The target was a bacterial DUF3718 domain-containing protein.

Target sequence: MKVILFLVISGISNGSDEAFNYQLQKEYTDTKECVQASIIMRKVLRAEDNLQARETDVFAHCEISKEGLNAEEYSQESNKIRRLEKFYTTTKW

Starting nanobody, numbered sequentially along the chain: EVQLVESGGGLVQAGGSLRLSCVASGITSSLEIMAWYRQPPGNERDWVATIIGDVTRYADSVKGRFTVSRDNAKNTLYLQMNSLEPEDTATYYCWDIWNLIWGQGTLVTVSS

Modelled complex:
């Protein structure tokens, strides 16, 4: 089963009014690892800029690949991701 | 598997310059989202700089003195440190944020 981390970073470049938008994705085989990575990236990328300025938006989300899953299996695995995100967002780990 | 190796540290007098290198190896290394951190003796790691694609950001304490650059052909991240001060003394680490891999660190000592 494949889990895909989607990362979108956007903001204003170097204090100018020129906007940037940076998008990457990465495959994981472990849903927990993907969710942990997404939360770490959001924390690190937002917090470092927040100490200087709140100029960068970070979106990081894990999504289950539909490959080999029916609609119900996809929904169940997607719900697992949401539960893990809530858990790691609210629990020190 | 991605590995990061920093080099270029050493002893330098205040006002001097050093260039640190962080060489990445591994089948999936891309250097797209990277950072430099430093750990002064007896202290926690402090953020120094981040590079995201072509966008760079710096801590106020190093802005104007330090420059991050990347050479994708050599899989190397650089930190050019100019006008060094004794408070810049630290072990410097590169961090691949995308892969969540730290380097081993390189020691920079700035003497008066």
């Amino acid at each position: 089963m494949k889990v895909i981390l989607f990362l979108v970073i956007s903001g204003i470049s170097n204090g100018s009014d020129e906007a940037f938008n940076y998008q990457l994705q990465k495959e994981y085989t472990d849903t927990k690892e993907c969710v942990q990575a997404s939360i770490i990236m959001r924390k690190v990328l937002r917090a470092e800029d927040n100490l200087q300025a709140r100029e960068t938006d970070v979106f990081a989300h894990c999504e289950i690949s539909k490959e080999g899953l029916n609609a119900e299996e996809y929904s169940q695995e997607s719900n697992k991701i949401r539960r893990l995100e809530k858990f790691y967002t609210t629990t020190k780990w | 598997e991605v590995q990061l190796v920093e080099s270029g540290g050493g002893l330098v007098q205040a006002g001097g310059s050093l260039r640190l290198s962080c060489v990445a190896s591994g089948i999936t290394s891309s250097l797209e989202i990277m950072a430099w951190y430093r750990q002064p003796p007896g202290n926690e790691r402090d953020w120094v700089a981040t590079i995201i694609g072509d966008v760079t950001r710096y801590a106020d304490s190093v802005k104007g003195r330090f420059t991050v650059s990347r050479d994708n052909a050599k899989n190397t991240l650089y930190l050019q440190m100019n006008s060094l001060e004794p408070e810049d003394t630290a072990t410097y680490y590169c961090w691949d944020i995308w892969n969540l891999i730290w380097g081993q660190g390189t020691l920079v000592t700035v003497s008066s």

All structures and binding effects described here were computed, and none was measured experimentally.

The first mutant changed the binder's isoleucine 33 to methionine, valine 55 to isoleucine and arginine 57 to lysine, and was expected to reduce affinity sharply. Originally, Ile33 touched target Leu24 and Leu45, Val55 touched target Phe20, and Arg57 formed a salt bridge with target Glu55 and hydrogen bonds to target Thr56 and the Ile12 backbone. The mutant could not be placed reliably, and no single mutation could be blamed.

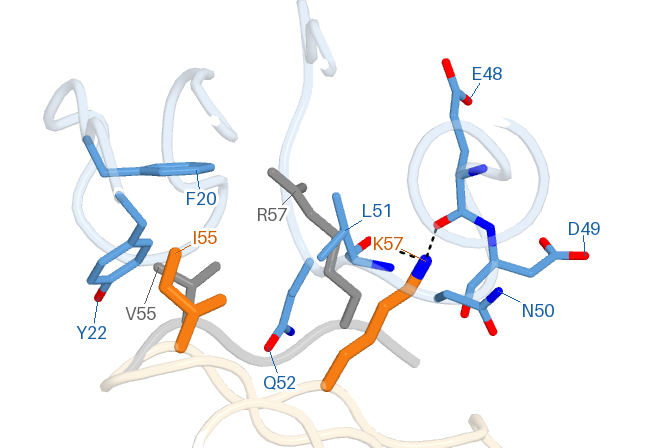
Arginine 57 to lysine and valine 55 to isoleucine near target Phe20, Tyr22 and Leu51, with old side chains gray, new ones orange and target residues blue. The close-ups each come from a single predicted structure, whose polar contacts are dashed; only those that persist from model to model count as bonds in the text.

Mutating arginine 57 to threonine, in CDR2, was also expected to reduce affinity greatly. No dependable binding mode emerged. The short, branched threonine probably could not reach arginine's polar partners.

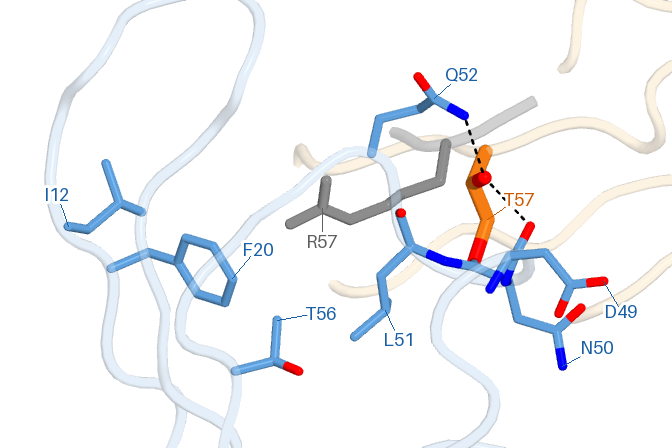
Arginine 57 to threonine, with target Ile12, Phe20 and Thr56.

Arginine 57 to glutamine was expected to enhance affinity. Gln57 gave up the salt bridge but hydrogen-bonded to the backbone of target Ile12 and Asn14 and lay against target Ser13. The binder's Val55 and Thr56 also gained contacts along target Ser13 to Gly15. A neutral side chain with enough reach apparently let CDR2 settle against this stretch. This mutant became the template for subsequent mutations.

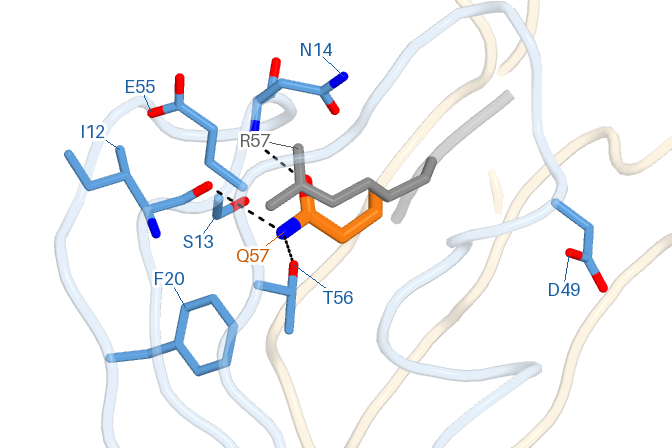
Arginine 57 to glutamine, with target Ile12, Ser13, Asn14 and Glu55.

Combining tyrosine 58 to arginine, tryptophan 98 to phenylalanine and leucine 100 to phenylalanine was expected to reduce affinity. Arg58 lost tyrosine's packing on target Gly15. In CDR3, Phe98 still touched target Leu7, Leu24 and Met41 and reached Leu5, but lost target Gln25 and the backbone hydrogen bond to target Lys26. Phe100 added target Gln36, evidently without offsetting these losses.

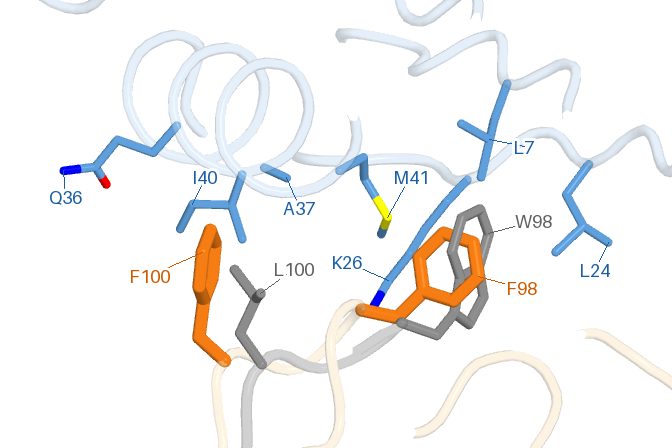
Tryptophan 98 and leucine 100 to phenylalanine, with target Leu7, Lys26, Ala37 and Met41.

A reduction in affinity was likewise expected for valine 55 to aspartate. Asp55 touched target Ser13 and Phe20, as valine had, but binder Gln57 lost its hydrogen bond to target Asn14 and binder Tyr58 left target Gly15. A carboxylate beside an aromatic ring, with no hydrogen-bond partner in this setting, may have been costly to shield from water.

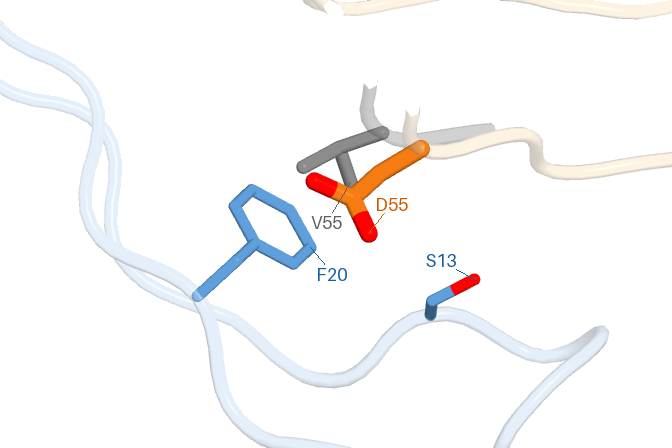
Valine 55 to aspartate, with target Ser13 and Phe20.

Threonine 56 to proline was expected to leave affinity essentially unchanged, and was not retained. Pro56 kept the backbone hydrogen bond to target Ser13. Proline has no amide hydrogen, and the backbone bond to target Gly15 gave way to packing, apparently an even exchange.

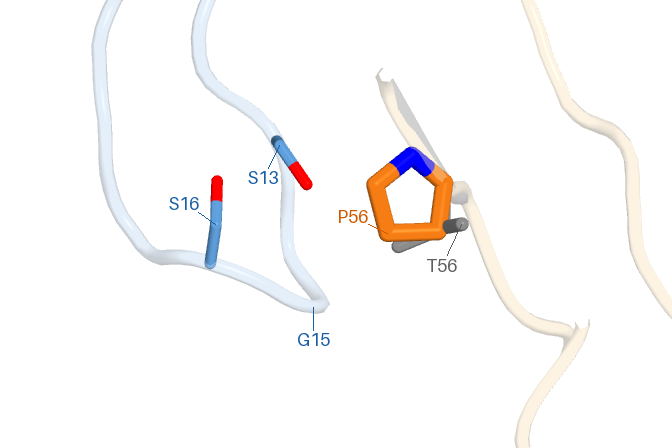
Threonine 56 to proline, with target Ser13, Gly15 and Ser16.

For glycine 53 to tryptophan, the expected result was a large reduction in affinity. Gly53 had only grazed target Tyr22, and the mutant had no reliable placement. The bulky indole may have been too large for the space beside that ring.

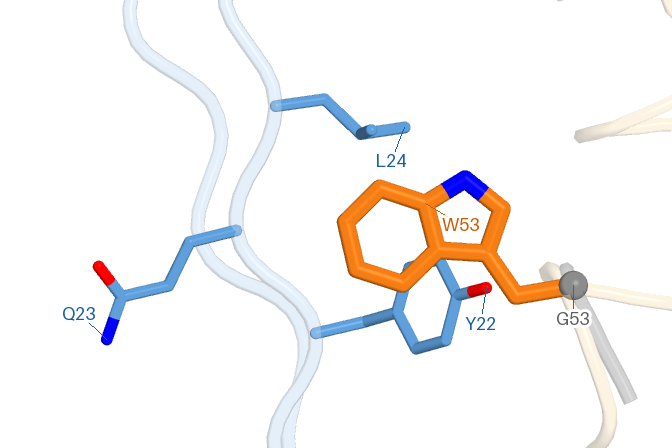
Glycine 53 to tryptophan, laid onto the template's pose, with target Tyr22, Gln23 and Leu24.

Glutamate 32 to asparagine, isoleucine 52 to methionine and leucine 100 to phenylalanine were together expected to reduce affinity markedly. Asn32, in CDR1, lost glutamate's hydrogen bond to target Tyr22, and binder residues 55 and 56 lost contacts with target Ser13 and Gly15, respectively. Met52 additionally reached target Phe20 and Leu51, and Phe100 reached target Met41. Wider hydrophobic contact thus brought no net benefit, although the contacts did not explain the size of the decline.

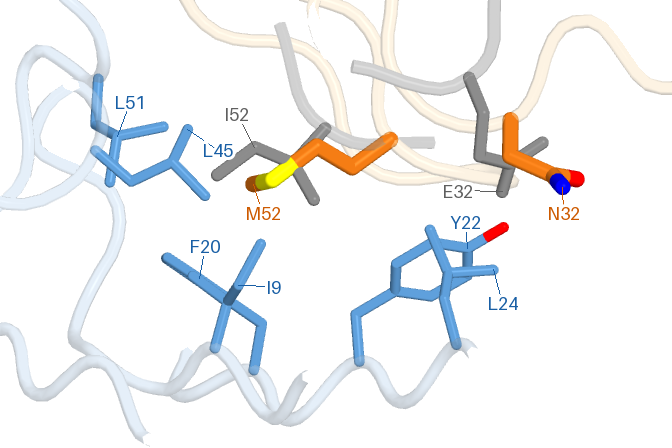
Isoleucine 52 to methionine and glutamate 32 to asparagine, with target Ile9, Phe20, Tyr22 and Leu24.

A mutant carrying valine 55 to aspartate, threonine 56 to proline and glutamine 57 to leucine was expected to enhance affinity. Leu57 traded glutamine's hydrogen bonds for packing on target Phe20 and Leu51. Asp55 now hydrogen-bonded to target Tyr22, despite lying near the like charge of target Glu18, and binder Ile52 gained Phe20 packing and a backbone hydrogen bond to Tyr22. Pro56 kept its bond to target Ser13. Neither aspartate nor proline had helped alone, which suggested a role for leucine or for the combination; leucine was not tested separately. This mutant became the template.

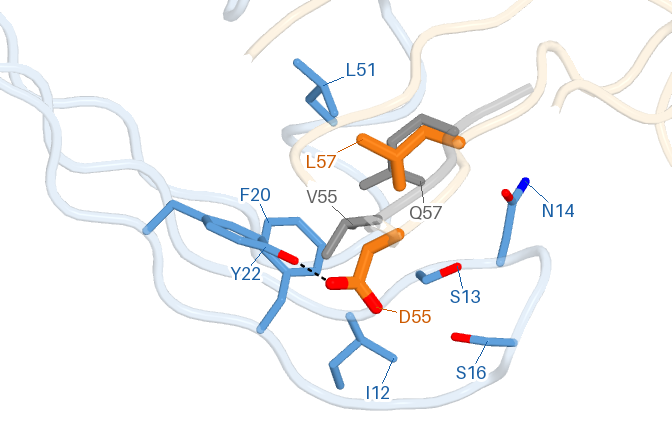
Glutamine 57 to leucine and valine 55 to aspartate, with target Ser13, Phe20, Tyr22 and Leu51.

Affinity was expected to fall steeply with aspartate 54 to glycine, leucine 57 to glutamate and isoleucine 97 to valine. In the template, the Asp54 backbone bonded to target Tyr22 and Ile97 touched target Val44. The mutant's position was too uncertain to assign contacts. A negative charge in leucine's hydrophobic site was one plausible cause.

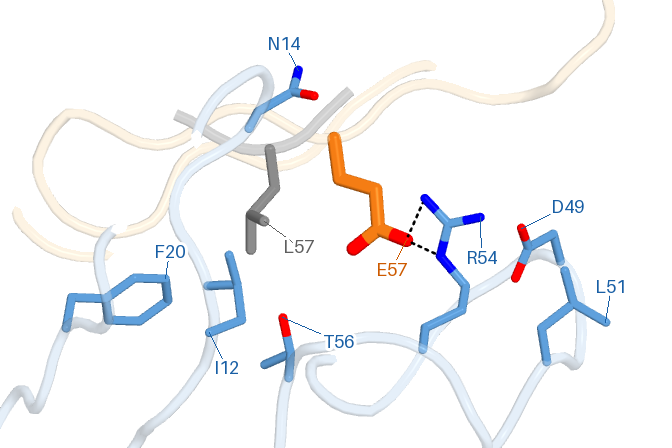
Leucine 57 to glutamate, with target Ile12, Phe20, Asp49 and Leu51.

Glutamate 32 to asparagine, alanine 35 to glycine and isoleucine 52 to valine were jointly expected to reduce affinity. Asn32 gained a hydrogen bond to target Tyr22, while residue 35 stayed out of contact. Val52 retained target Ile9, Phe20 and Tyr22 but lost the backbone bond to Tyr22, and binder Trp95 left target Ile40. The smaller side chains may have loosened the fit.

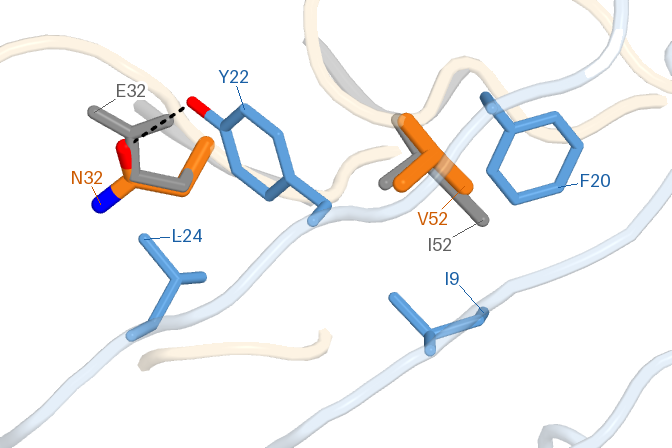
Isoleucine 52 to valine and glutamate 32 to asparagine, with target Ile9, Phe20, Tyr22 and Leu24.

The mutant with glutamate 32 to lysine, aspartate 55 to asparagine and proline 56 to lysine was expected to reduce affinity. Lys32 still touched target Leu24, and Lys56 added backbone bonds to target Asn14 and Gly15. However, Asn55 and the backbones of binder residues 52 and 54 no longer bonded to target Tyr22, suggesting that this anchorage mattered more than the gains.

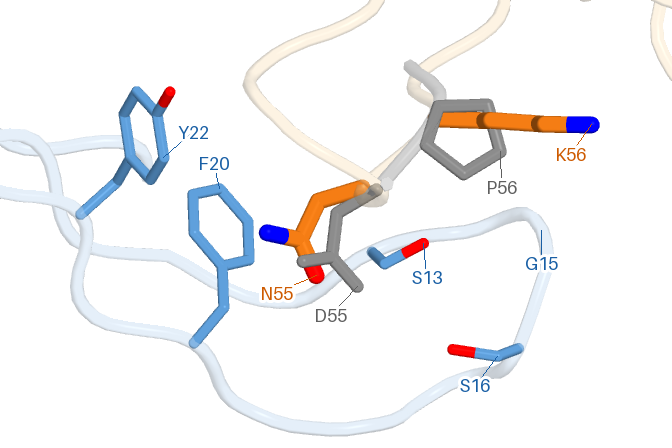
Proline 56 to lysine and aspartate 55 to asparagine, with target Ser13, Gly15, Phe20 and Tyr22.

No appreciable change in affinity was expected from alanine 59 to glycine. Ala59 only brushed target Asn50, so removing its methyl group probably cost little. The template was kept.

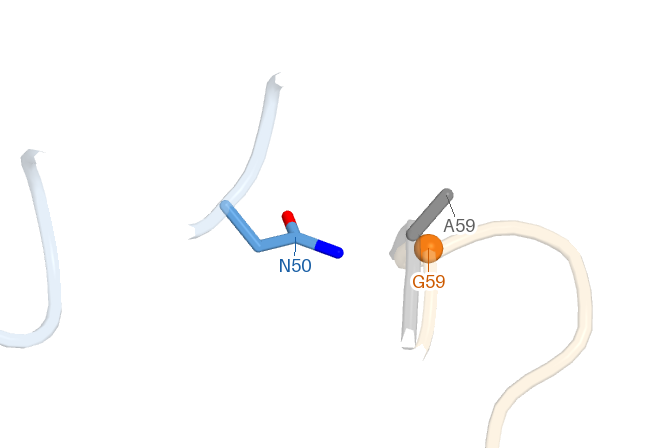
Alanine 59 to glycine, with target Asn50.

Tyrosine 58 to phenylalanine, alanine 59 to tryptophan and tryptophan 98 to phenylalanine were expected to reduce affinity severely. The template's Tyr58 lay on target Asn14 and Gly15, and its Trp98 spanned target residues including Leu7, Lys26 and Met41. No trustworthy complex was obtained, leaving the added bulk at 59 inseparable from the trimming of these aromatic side chains.

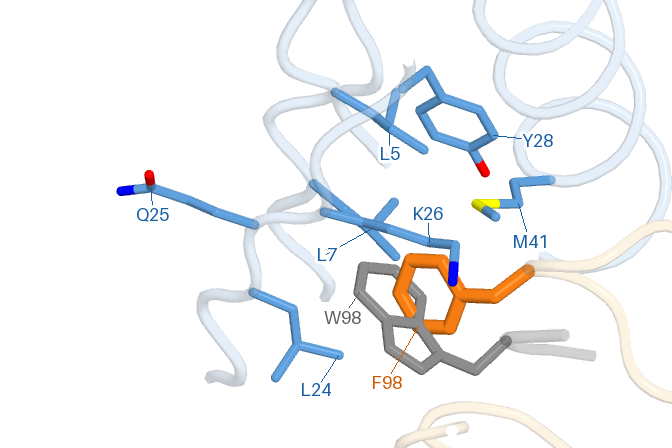
Tryptophan 98 to phenylalanine, with target Leu7, Leu24, Lys26 and Met41.

A large reduction in affinity was expected from threonine 50 to serine, isoleucine 52 to valine and aspartate 55 to glycine. Residue 50 made no lasting contact in either form. Gly55 lost target Phe20 and Tyr22, and Val52 and binder Asp54 lacked their backbone bonds to Tyr22. New CDR1 contacts with target Ile9 and Tyr22 apparently could not make up for the weakened CDR2 attachment.

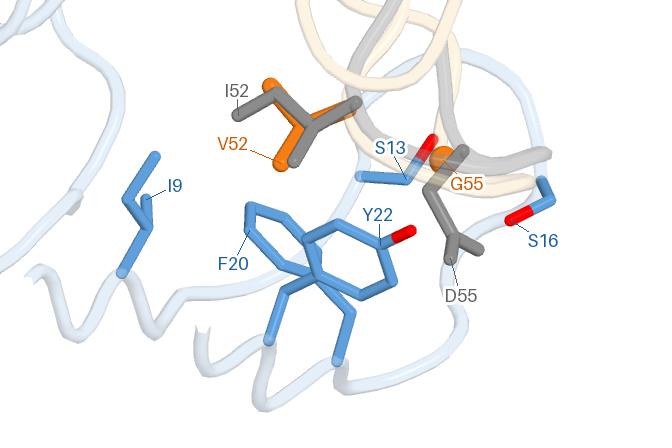
Isoleucine 52 to valine and aspartate 55 to glycine, with target Ile9, Phe20 and Tyr22.

Aspartate 55 to arginine was expected to reduce affinity. It removed the like-charge pairing with target Glu18 but formed no salt bridge. Arg55 touched only target Phe20, and the hydrogen bonds from binder residues 52, 54 and 55 to target Tyr22 disappeared. In this template, aspartate's hold on Tyr22 appeared to outweigh any repulsion.

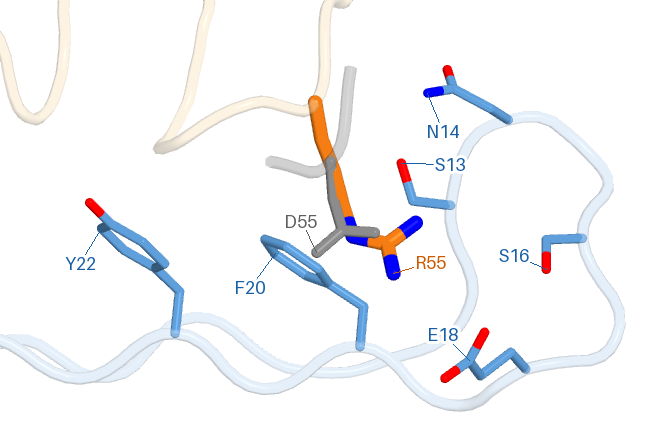
Aspartate 55 to arginine, with target Glu18, Phe20 and Tyr22.

Replacing tyrosine 58 with aspartate was expected to reduce affinity substantially. The binder shifted, and Asp58 left target Asn14 and Gly15 to make a backbone bond to target Gln52. Binder Ile52 and Asp55 lost contact with target Phe20. The tyrosine ring had probably helped to position CDR2 as a whole.

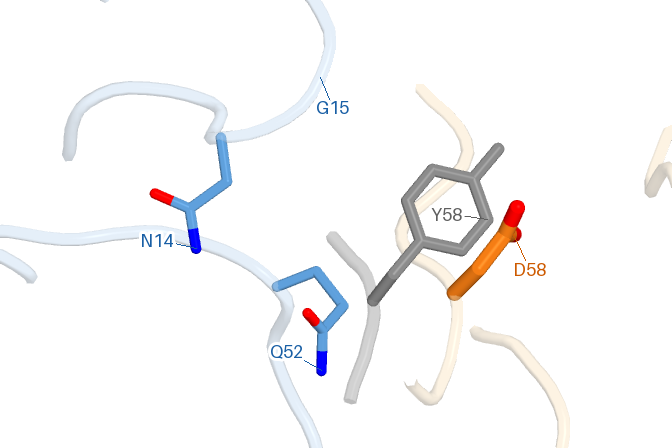
Tyrosine 58 to aspartate, with target Asn14, Gly15 and Gln52.

Glutamate 32 to lysine, glycine 53 to isoleucine and aspartate 54 to tyrosine were together expected to enhance affinity. Ile53 packed against target Tyr22 and Leu24, where glycine had made little contact. Lys32 left Leu24, Tyr54 only skimmed Tyr22, and the backbone bonds from binder residues 52 and 54 to Tyr22 were lost. Isoleucine may have filled a space too small for tryptophan, though its contribution was not isolated. All three mutations entered the template.

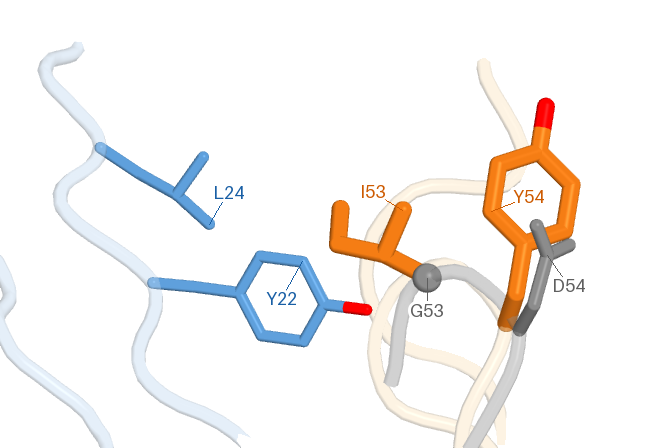
Glycine 53 to isoleucine and aspartate 54 to tyrosine, with target Tyr22 and Leu24.

Tyrosine 58 to histidine was expected to reduce affinity. His58 kept the backbone bond to target Asn14 but no longer packed on Asn14 or Gly15, and binder Lys63 lost its hydrogen bond to Asn14. The smaller, more polar ring seemed to cover this loop less well.

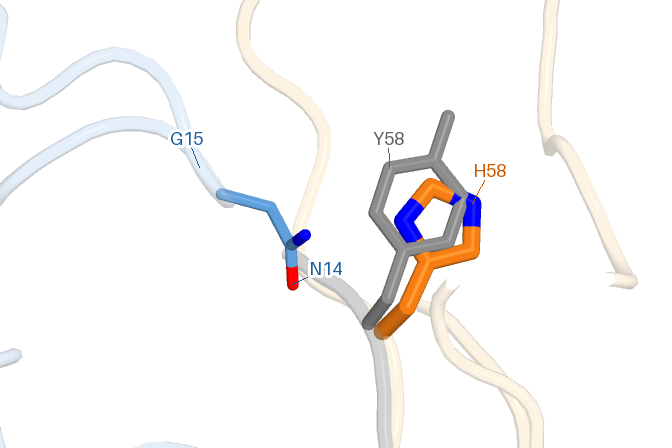
Tyrosine 58 to histidine, with target Asn14 and Gly15.

The best design carried Lys32, Ile53, Tyr54, Asp55, Pro56 and Leu57. Its interface was modelled with confidence, and its predicted affinity was much greater than that of the starting nanobody.

Final sequence: EVQLVESGGGLVQAGGSLRLSCVASGITSSLKIMAWYRQPPGNERDWVATIIIYDPLYADSVKGRFTVSRDNAKNTLYLQMNSLEPEDTATYYCWDIWNLIWGQGTLVTVSS

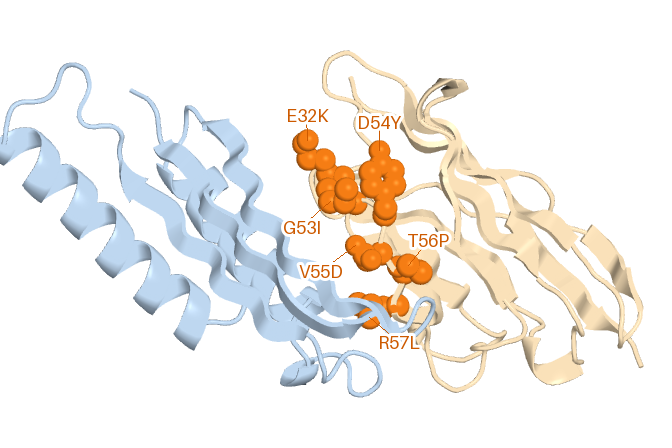
The final complex, with the target pale blue, the binder pale orange and side chains that differ from the start shown as orange spheres.

Overall, the predictions favored hydrophobic coverage of the target's strands, supported by well-placed hydrogen bonds. Binder Ile52 and Ile53 covered target Ile9, Phe20, Tyr22 and Leu24 between them, while Ile33 touched target Leu24 and Leu45. Aspartate was favored at 55 once Pro56 and Leu57 were present and it could bond to target Tyr22. Tyrosine was preferred at 58, against target Asn14 and Gly15. Position 57 did best with uncharged, medium-length glutamine or leucine, although Leu57 was not among the final complex's main contacts. In CDR3, the favored designs kept Trp98 across target Leu7, Leu24 to Lys26 and Met41, Asn99 bonded to target Lys26, and hydrophobic Trp95, Ile97 and Leu100 against the target helix at Ala37, Ile40 and Val44.

The predictions disfavored tryptophan at binder position 53, threonine at 57, aspartate or histidine at 58, and arginine in place of the hydrogen-bonded Asp55. Valine or methionine at 52, lysine or glutamate at 57, and phenylalanine at 98 or 100 appeared only in combinations expected to reduce affinity, so the evidence against each was weaker.